# Mutating a nanobody against a DUF4224 domain-containing protein

The target, a DUF4224 domain-containing protein: MSIVTNEQLVELTGGLTQGAAQKRWIKKALGIDAPRKVDGHPLLTWEQVNREPGTQQRRTAPKWKNAA

The starting nanobody binder, numbered sequentially rather than by an antibody scheme: QVQLQESGGGLVQAGGSLRLSCAASGRVFSLRNVGWFRQAPGKEREFVATINVISGTTYYTDSVKGRFTISRDNAKNTVYLQMNSLKPDDTAVYYCAAVLVPLRDVRSEEVYPYWGQGTQVTVSS

Folding the sequences together gives this model.
């Protein structure tokens, strides 16, 4: 349901700012051929990013703690 | 916005052991996988092992299975690679790498956006 924002795409890809580069990364990393939005950046949902075989999302999965 | 720092490399005799550490800092709450790659002189960098830091699931390249163990300490934001029964062929610079999404292919270095600077491991015969 929720869309990965363009700012979030930059963070996920480690700094890629061009939509074509982001799309290639998404295909390689997630196996998803994301269509482009009107602005040229890939249309990706958090449901797609978090999809695991046999598992649906839970917002509160255990997290690695901040630096101690 | 994740920084990775490896430590624990050094010179060790064949058959010996080393434990590498990868300390993560910055926006570490988003990390999904932390893994190890290595590059021997004159060779391409190759995948060694990875751990999903949320689930604890591990994956190893075949040549290290049974000898290397990857683990995590979530309280310290640190991933370890315990390397036992070391061979001269394990000589390489070992790199820690991290990604913020669940990977389809955990072995491909292109999909890990965050990297440490590397630590040298030398196994003498």

All structures and binding outcomes here were predicted by computation, and none was measured.

## Variant 1: glycine in place of Arg104

Arg104 lay in the binder's CDR3, with no known contacts because the starting design could not be placed reliably on the target. This variant was predicted to bind less tightly, so the starting design remained the template. Its position was equally uncertain, leaving no contacts to explain the decline.

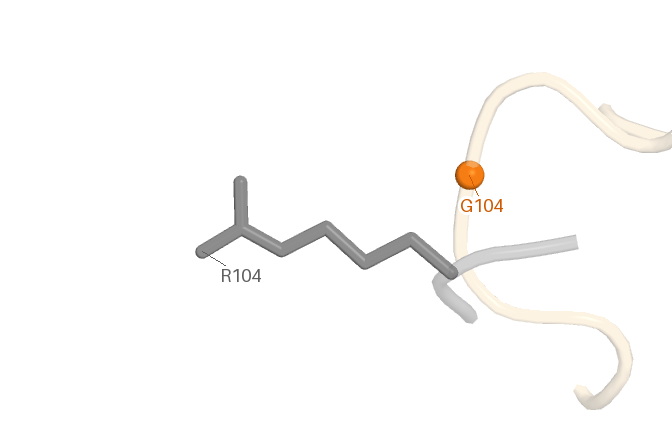
Glycine in place of Arg104, with the old binder laid onto the new pose and no target residue near enough to draw; close-ups show old side chains gray, new ones orange and target residues blue. Here and below, any dashes link polar atoms that lie close in one sampled model; the text counts only contacts that most of the models share.

## Variant 2: tyrosine in place of Asn52

Asn52, in CDR2, likewise had no dependable contacts. The mutation greatly strengthened predicted binding, and this variant became the template. The binder now took a defined position, with Tyr52 against the target's Glu52 and Pro53. Aromatic rings pair well with proline, which may have supplied an anchor.

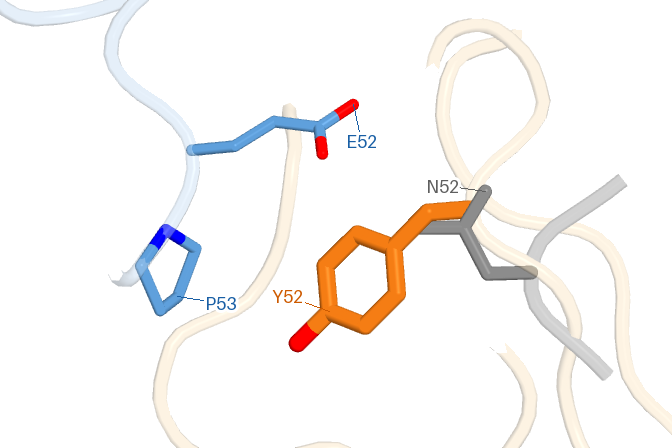
Tyrosine in place of Asn52, beside target Glu52 and Pro53.

## Variant 3: methionine in place of Val111

Val111, in CDR3, rested against the target's Lys28 and Ala29. Methionine probably impaired binding and was dropped. It touched the same residues, but the binder shifted: its Pro102 left target Asn50, and its Glu110 backbone lost a hydrogen bond to target Trp25. The longer side chain may have fitted only by displacing the loop.

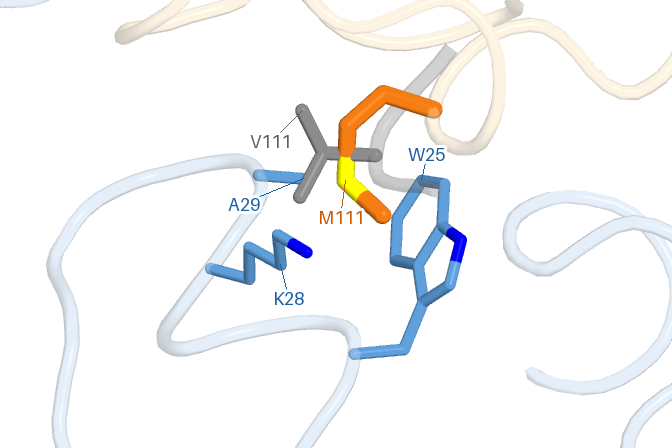
Methionine in place of Val111, near target Trp25, Lys28 and Ala29.

## Variant 4: glycine in place of Tyr52

The binder's Tyr52 covered target Glu52 and Pro53. One would expect this variant to bind far more weakly than the template, which was kept. Glycine made no lasting contact, and hydrogen bonds from binder Ser55 to target Glu52 and binder Glu110 to target Trp25 vanished. Although binder Tyr114 reached target Gly14, the missing ring had apparently steadied much of the interface.

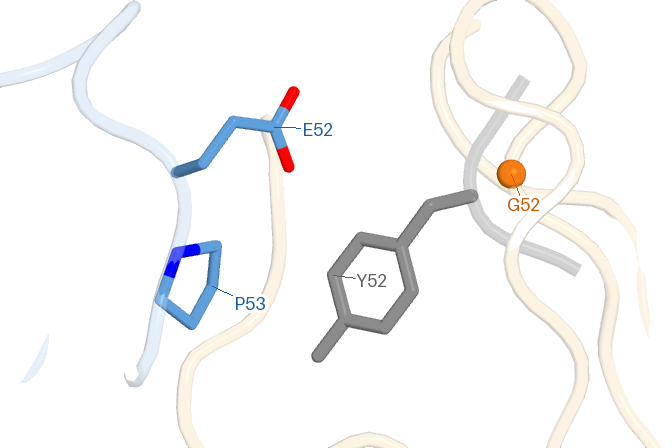
Glycine in place of Tyr52, with target Glu52 and Pro53.

## Variant 5: aspartate in place of Phe29, arginine in place of Asn33, valine in place of Pro113

In CDR1, Phe29 touched target Ala67, while Asn33 had no regular partner. Pro113, in CDR3, lay against target Thr13 and Gly14. Predicted affinity fell sharply, and the template stood. The binder could no longer be placed with confidence, and no single mutation could be blamed.

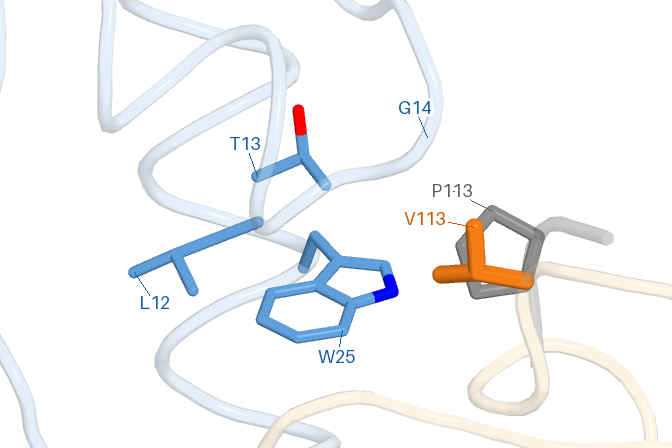
Valine in place of Pro113, near target Leu12, Thr13, Gly14 and Trp25.

## Variant 6: arginine in place of Thr57

Thr57, in CDR2, made no consistent contact with the target. The variant was predicted to bind more tightly and became the template. Arg57 hydrogen-bonded to the backbone of target Pro53, although binder Tyr52 slipped off that proline. Arginine's reach probably helped, as may its positive charge near target Glu52.

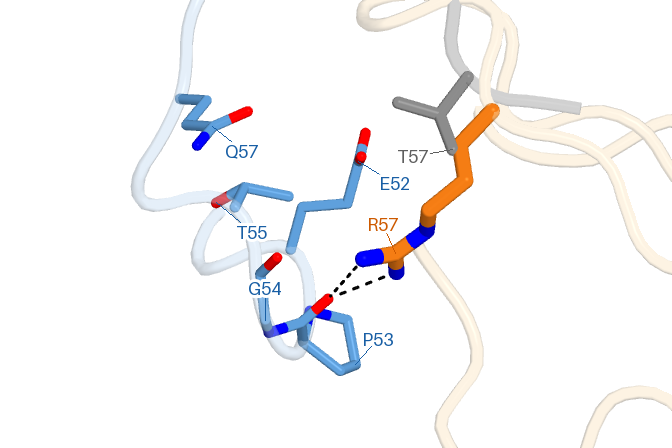
Arginine in place of Thr57, near target Glu52, Pro53 and Gly54.

## Variant 7: asparagine in place of Pro102, asparagine in place of Asp105, threonine in place of Pro113

All three sat in CDR3. Pro102 touched target Val49, Asn50 and Glu52, Asp105 formed a salt bridge with target Lys28, and Pro113 met target Thr13 and Gly14. Together the mutations strengthened predicted binding, and all were carried forward.

Asn102 made a backbone-to-backbone hydrogen bond with target Val49, bonded to the Asn50 backbone, and lay against Asn50, Arg51 and Glu52. Asn105 traded the salt bridge for hydrogen bonds to the target backbone at Lys28 and Ala29. Thr113 added contact with target Trp25. Binder Tyr52 regained target Pro53, while binder Ser108 and Tyr114 lost hydrogen bonds to target Lys28 and Glu11, respectively. Backbone pairing plausibly drove the gain, since asparagine offers a backbone NH that proline lacks, but no mutation could be credited alone.

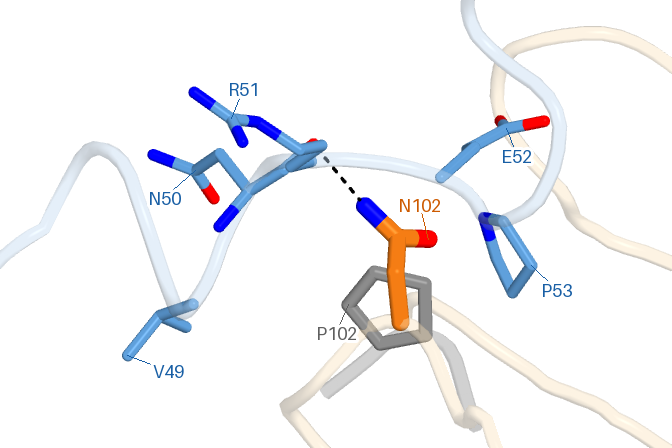
Asparagine in place of Pro102, beside target Val49 through Pro53.

## Variant 8: valine in place of Arg104

In the template, binder Arg104 paired its backbone with that of target Ala29 and leaned on target Leu30 and Pro53. Valine probably made little difference to binding and was not adopted. It kept those contacts, though binder Asn102 drew away from target Asn50. The positive charge seemed dispensable.

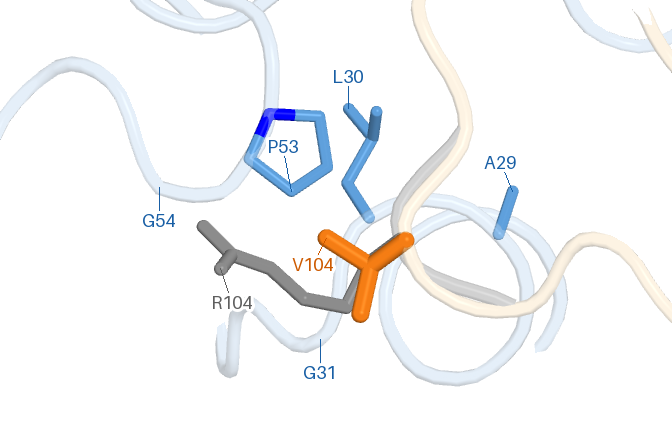
Valine in place of Arg104, near target Ala29, Leu30 and Pro53.

## Variant 9: isoleucine in place of Tyr52, threonine in place of Arg57, proline in place of Thr113

Tyr52 touched target Glu52 and Pro53, and Arg57 now bridged to Glu52's charge as well as bonding to Pro53's backbone. Thr113 met target Thr13, Gly14 and Trp25. One would expect much weaker binding from this variant, and it was set aside.

Pro113 kept the contacts, but neither Ile52 nor Thr57 held the target. The binder's Ser55 and Asn105 also lost hydrogen bonds, despite new contacts from its Arg27 and Asn102. Losing the CDR2 grip was the likeliest cause.

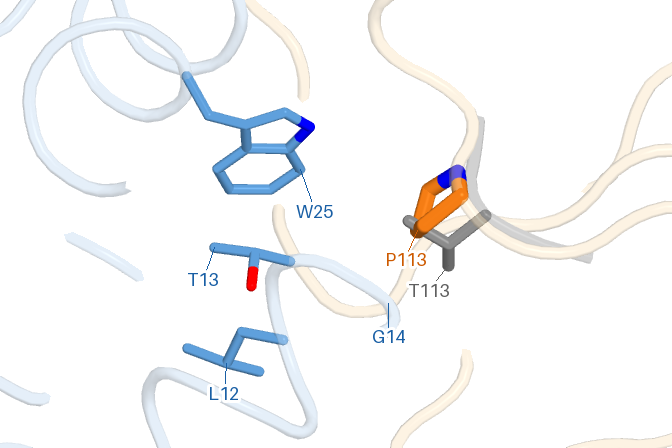
Proline in place of Thr113, near target Thr13, Gly14 and Trp25.

## Variant 10: isoleucine in place of Val99, isoleucine in place of Asn102, asparagine in place of Thr113

Within CDR3, Val99 touched target Trp25, Asn102 ran along target Val49 to Glu52, and Thr113 met target Thr13, Gly14 and Trp25. Computed affinity declined steeply, so the template stayed. No reliable placement emerged. Branched isoleucine may have disturbed the backbone pairing at 102, but the mutations' effects could not be separated.

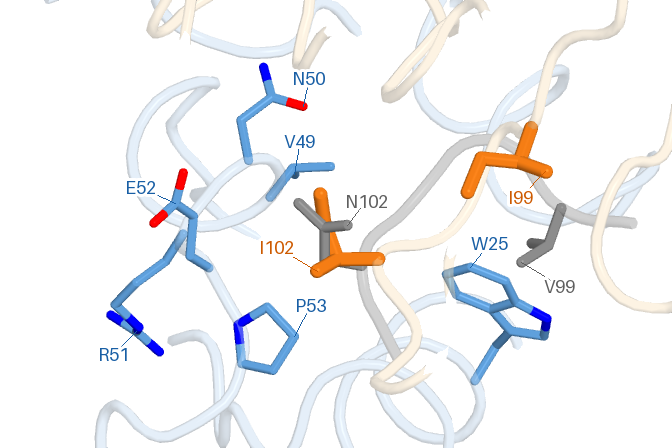
Isoleucines in place of Asn102 and Val99, with target Trp25 and Val49 through Pro53.

## Variant 11: glutamate in place of Arg57, isoleucine in place of Leu103, lysine in place of Arg104

Arg57 held target Glu52 and Pro53. In CDR3, Leu103 touched target Ala29, and Arg104 engaged target Ala29, Leu30 and Pro53. The variant was predicted to bind far less tightly and was discarded. Ile103 and Lys104 preserved their contacts, although binder Asn105 lost its backbone bond to Ala29. Glu57 put a negative charge beside target Glu52, making repulsion the leading suspect.

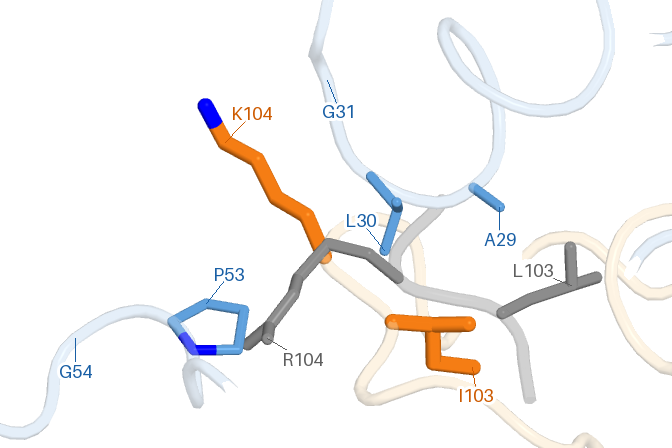
Lysine in place of Arg104 and isoleucine in place of Leu103, near target Ala29, Leu30 and Pro53.

## Variant 12: histidine in place of Tyr52, phenylalanine in place of Val99, glutamine in place of Val111

Tyr52 lay against target Glu52 and Pro53, Val99 against target Trp25, and Val111 against target Lys28 and Ala29. The combination greatly weakened predicted binding and was not kept. The binder's position became uncertain. Enlarging both valines may have crowded the target helix, though the altered ring could also have mattered.

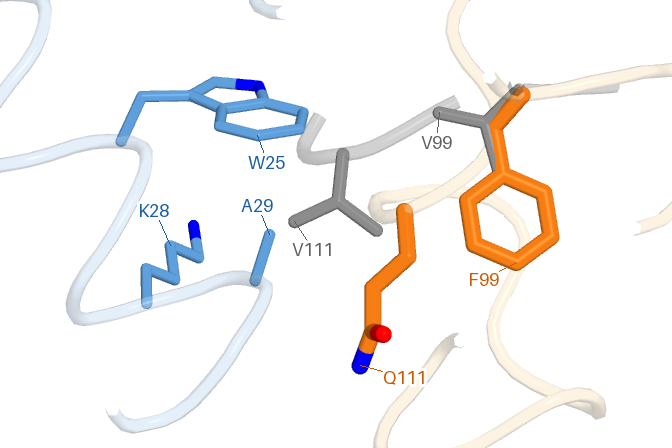
Glutamine in place of Val111 and phenylalanine in place of Val99, near target Trp25, Lys28 and Ala29.

## Variant 13: lysine in place of Arg104

Arg104 contacted target Ala29 through its backbone and touched target Leu30 and Pro53. Lysine probably left binding about the same, so arginine stayed. Every contact survived, suggesting, as valine had, that backbone pairing plus some nonpolar surface sufficed. Glycine, tried in the starting design, lacked that surface. The result also pointed suspicion in variant 11 toward the other mutations.

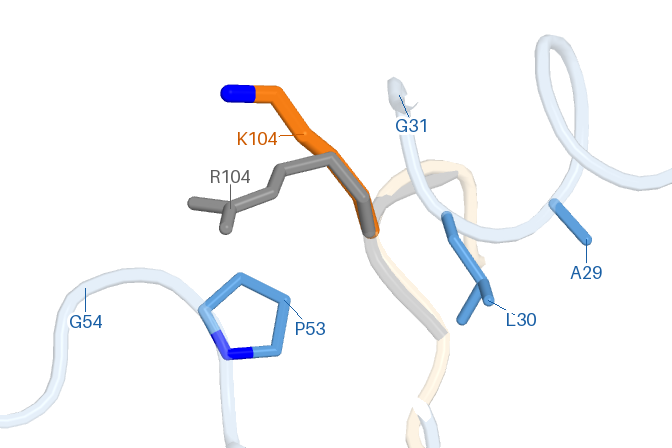
Lysine in place of Arg104, near target Ala29, Leu30 and Pro53.

## Variant 14: valine in place of Thr113

Thr113 sat against target Thr13, Gly14 and Trp25. One would expect this variant to bind about as tightly as the template, which was retained. Valine kept the first two contacts but lost Trp25. It resembles threonine in shape, so the hydroxyl apparently contributed little.

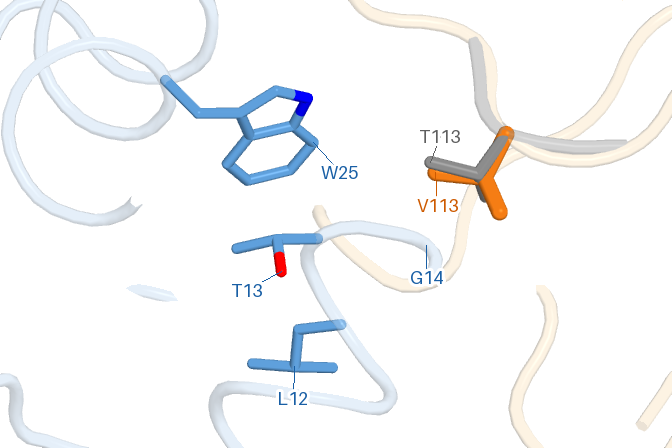
Valine in place of Thr113, near target Thr13, Gly14 and Trp25.

## Variant 15: isoleucine in place of Leu100, tryptophan in place of Asn102, proline in place of Leu103

Along CDR3, Leu100 touched target Glu11 and Leu12, Asn102 bonded to the target backbone at Val49 and Asn50, and Leu103 touched target Ala29. Predicted affinity dropped far below the template's, and the variant was abandoned. It had no trustworthy placement. Tryptophan's bulk or proline's rigidity could have distorted the loop, but neither was tested alone.

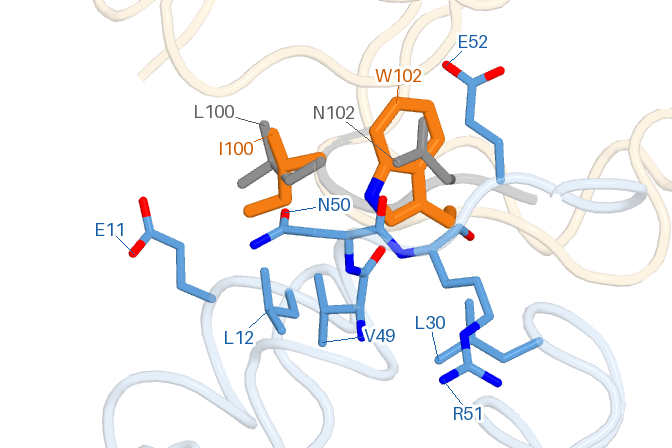
Tryptophan in place of Asn102 and isoleucine in place of Leu100, laid onto the earlier design's pose near target Glu11, Leu12, Val49 and Asn50.

## Variant 16: asparagine in place of Leu103

Leu103 made a nonpolar contact with target Ala29. This variant was predicted to bind much less tightly, and leucine stayed. Asn103 only grazed target Ala29 and Pro53, and binder Asn105 lost its backbone bond to Ala29. Leucine's shape and hydrophobicity probably helped seat this stretch of loop, given that isoleucine had also been accompanied by the loss of that bond.

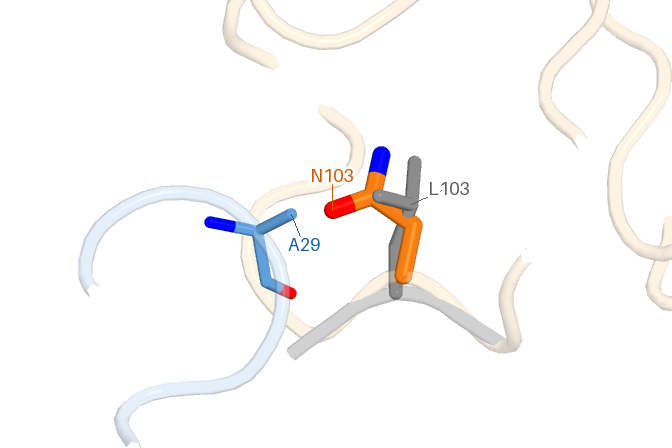
Asparagine in place of Leu103, beside target Ala29.

## Variant 17: glutamate in place of Tyr52

The binder's Tyr52 rested on target Glu52 and Pro53. Glutamate severely weakened predicted binding and was not adopted. It scarcely reached Pro53, and the binder's Ser55, Asn102 and Asn105 each lost a contact. As with glycine, the missing ring was the likely cause, perhaps compounded by a negative charge near the target's own Glu52.

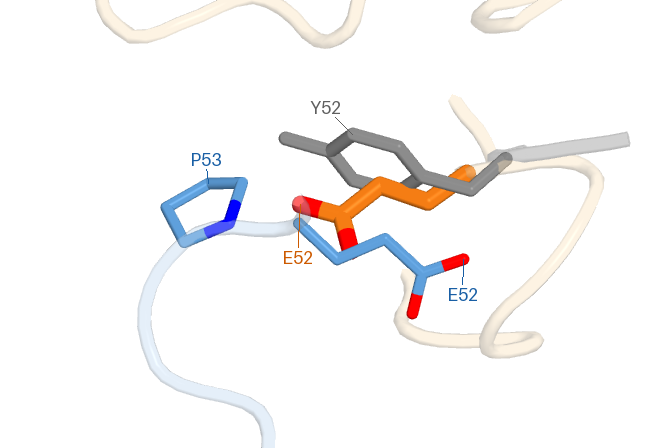
Glutamate in place of Tyr52, with target Glu52 and Pro53.

## Variant 18: histidine in place of Arg57, tryptophan in place of Asn105, asparagine in place of Thr113

Arg57 held target Glu52 and Pro53, Asn105 bonded to the target backbone at Lys28 and Ala29, and Thr113 met target Thr13, Gly14 and Trp25. These mutations probably impaired binding, and the template was unchanged.

His57 only brushed Glu52, Trp105 lay against target Lys28 and Gly31 without the hydrogen bonds, and Asn113 kept only Gly14. Binder Arg104 gained contact with Gly31, but binder Glu110 lost its salt bridge to Lys28. The added packing apparently could not replace the polar contacts.

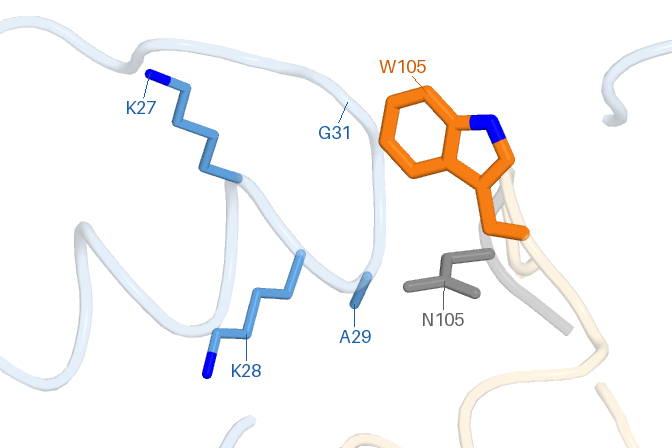
Tryptophan in place of Asn105, near target Lys28, Ala29 and Gly31.

## The best design and what the target wants

The best design was variant 7: QVQLQESGGGLVQAGGSLRLSCAASGRVFSLRNVGWFRQAPGKEREFVATIYVISGRTYYTDSVKGRFTISRDNAKNTVYLQMNSLKPDDTAVYYCAAVLVNLRNVRSEEVYTYWGQGTQVTVSS

It carried Tyr52, Arg57, Asn102, Asn105 and Thr113, had a confidently modelled interface, and was predicted to bind far better than the starting design.

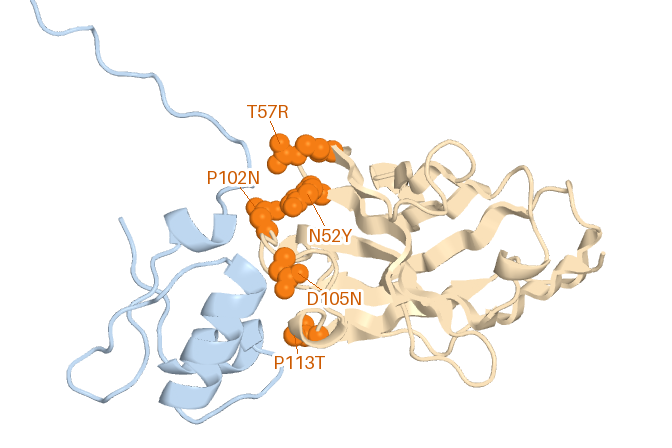
The final complex, with the target pale blue, the binder pale orange and side chains that differ from the start as orange spheres.

At the target's Glu52–Pro53 loop, the predictions favored a tyrosine ring at binder position 52 and a long, positive arginine at 57, with binder Ser55 adding hydrogen bonds.

Against the target's helices, they favored aliphatic CDR3 residues: Val99 at target Trp25, Leu100 at Glu11 and Leu12, Leu103 at Ala29, and Val111 at Lys28 and Ala29. Binder Val101, never mutated, lay among target Leu12, Trp25, Leu30 and Val49. The asparagines at binder positions 102 and 105, favored as part of a joint change, bonded to exposed target backbone. Salt bridges from binder Arg27 to target Glu11 and binder Glu110 to target Lys28 completed the interface. Position 104 accepted arginine, lysine or valine, and 113 accepted threonine or valine.

The predictions argued against removing the ring at 52, bringing acidic side chains near target Glu52, making 103 polar or lengthening 111. Less certainly, because the evidence came from combined mutations, they disfavored bulkier residues at 99, 102 and 105.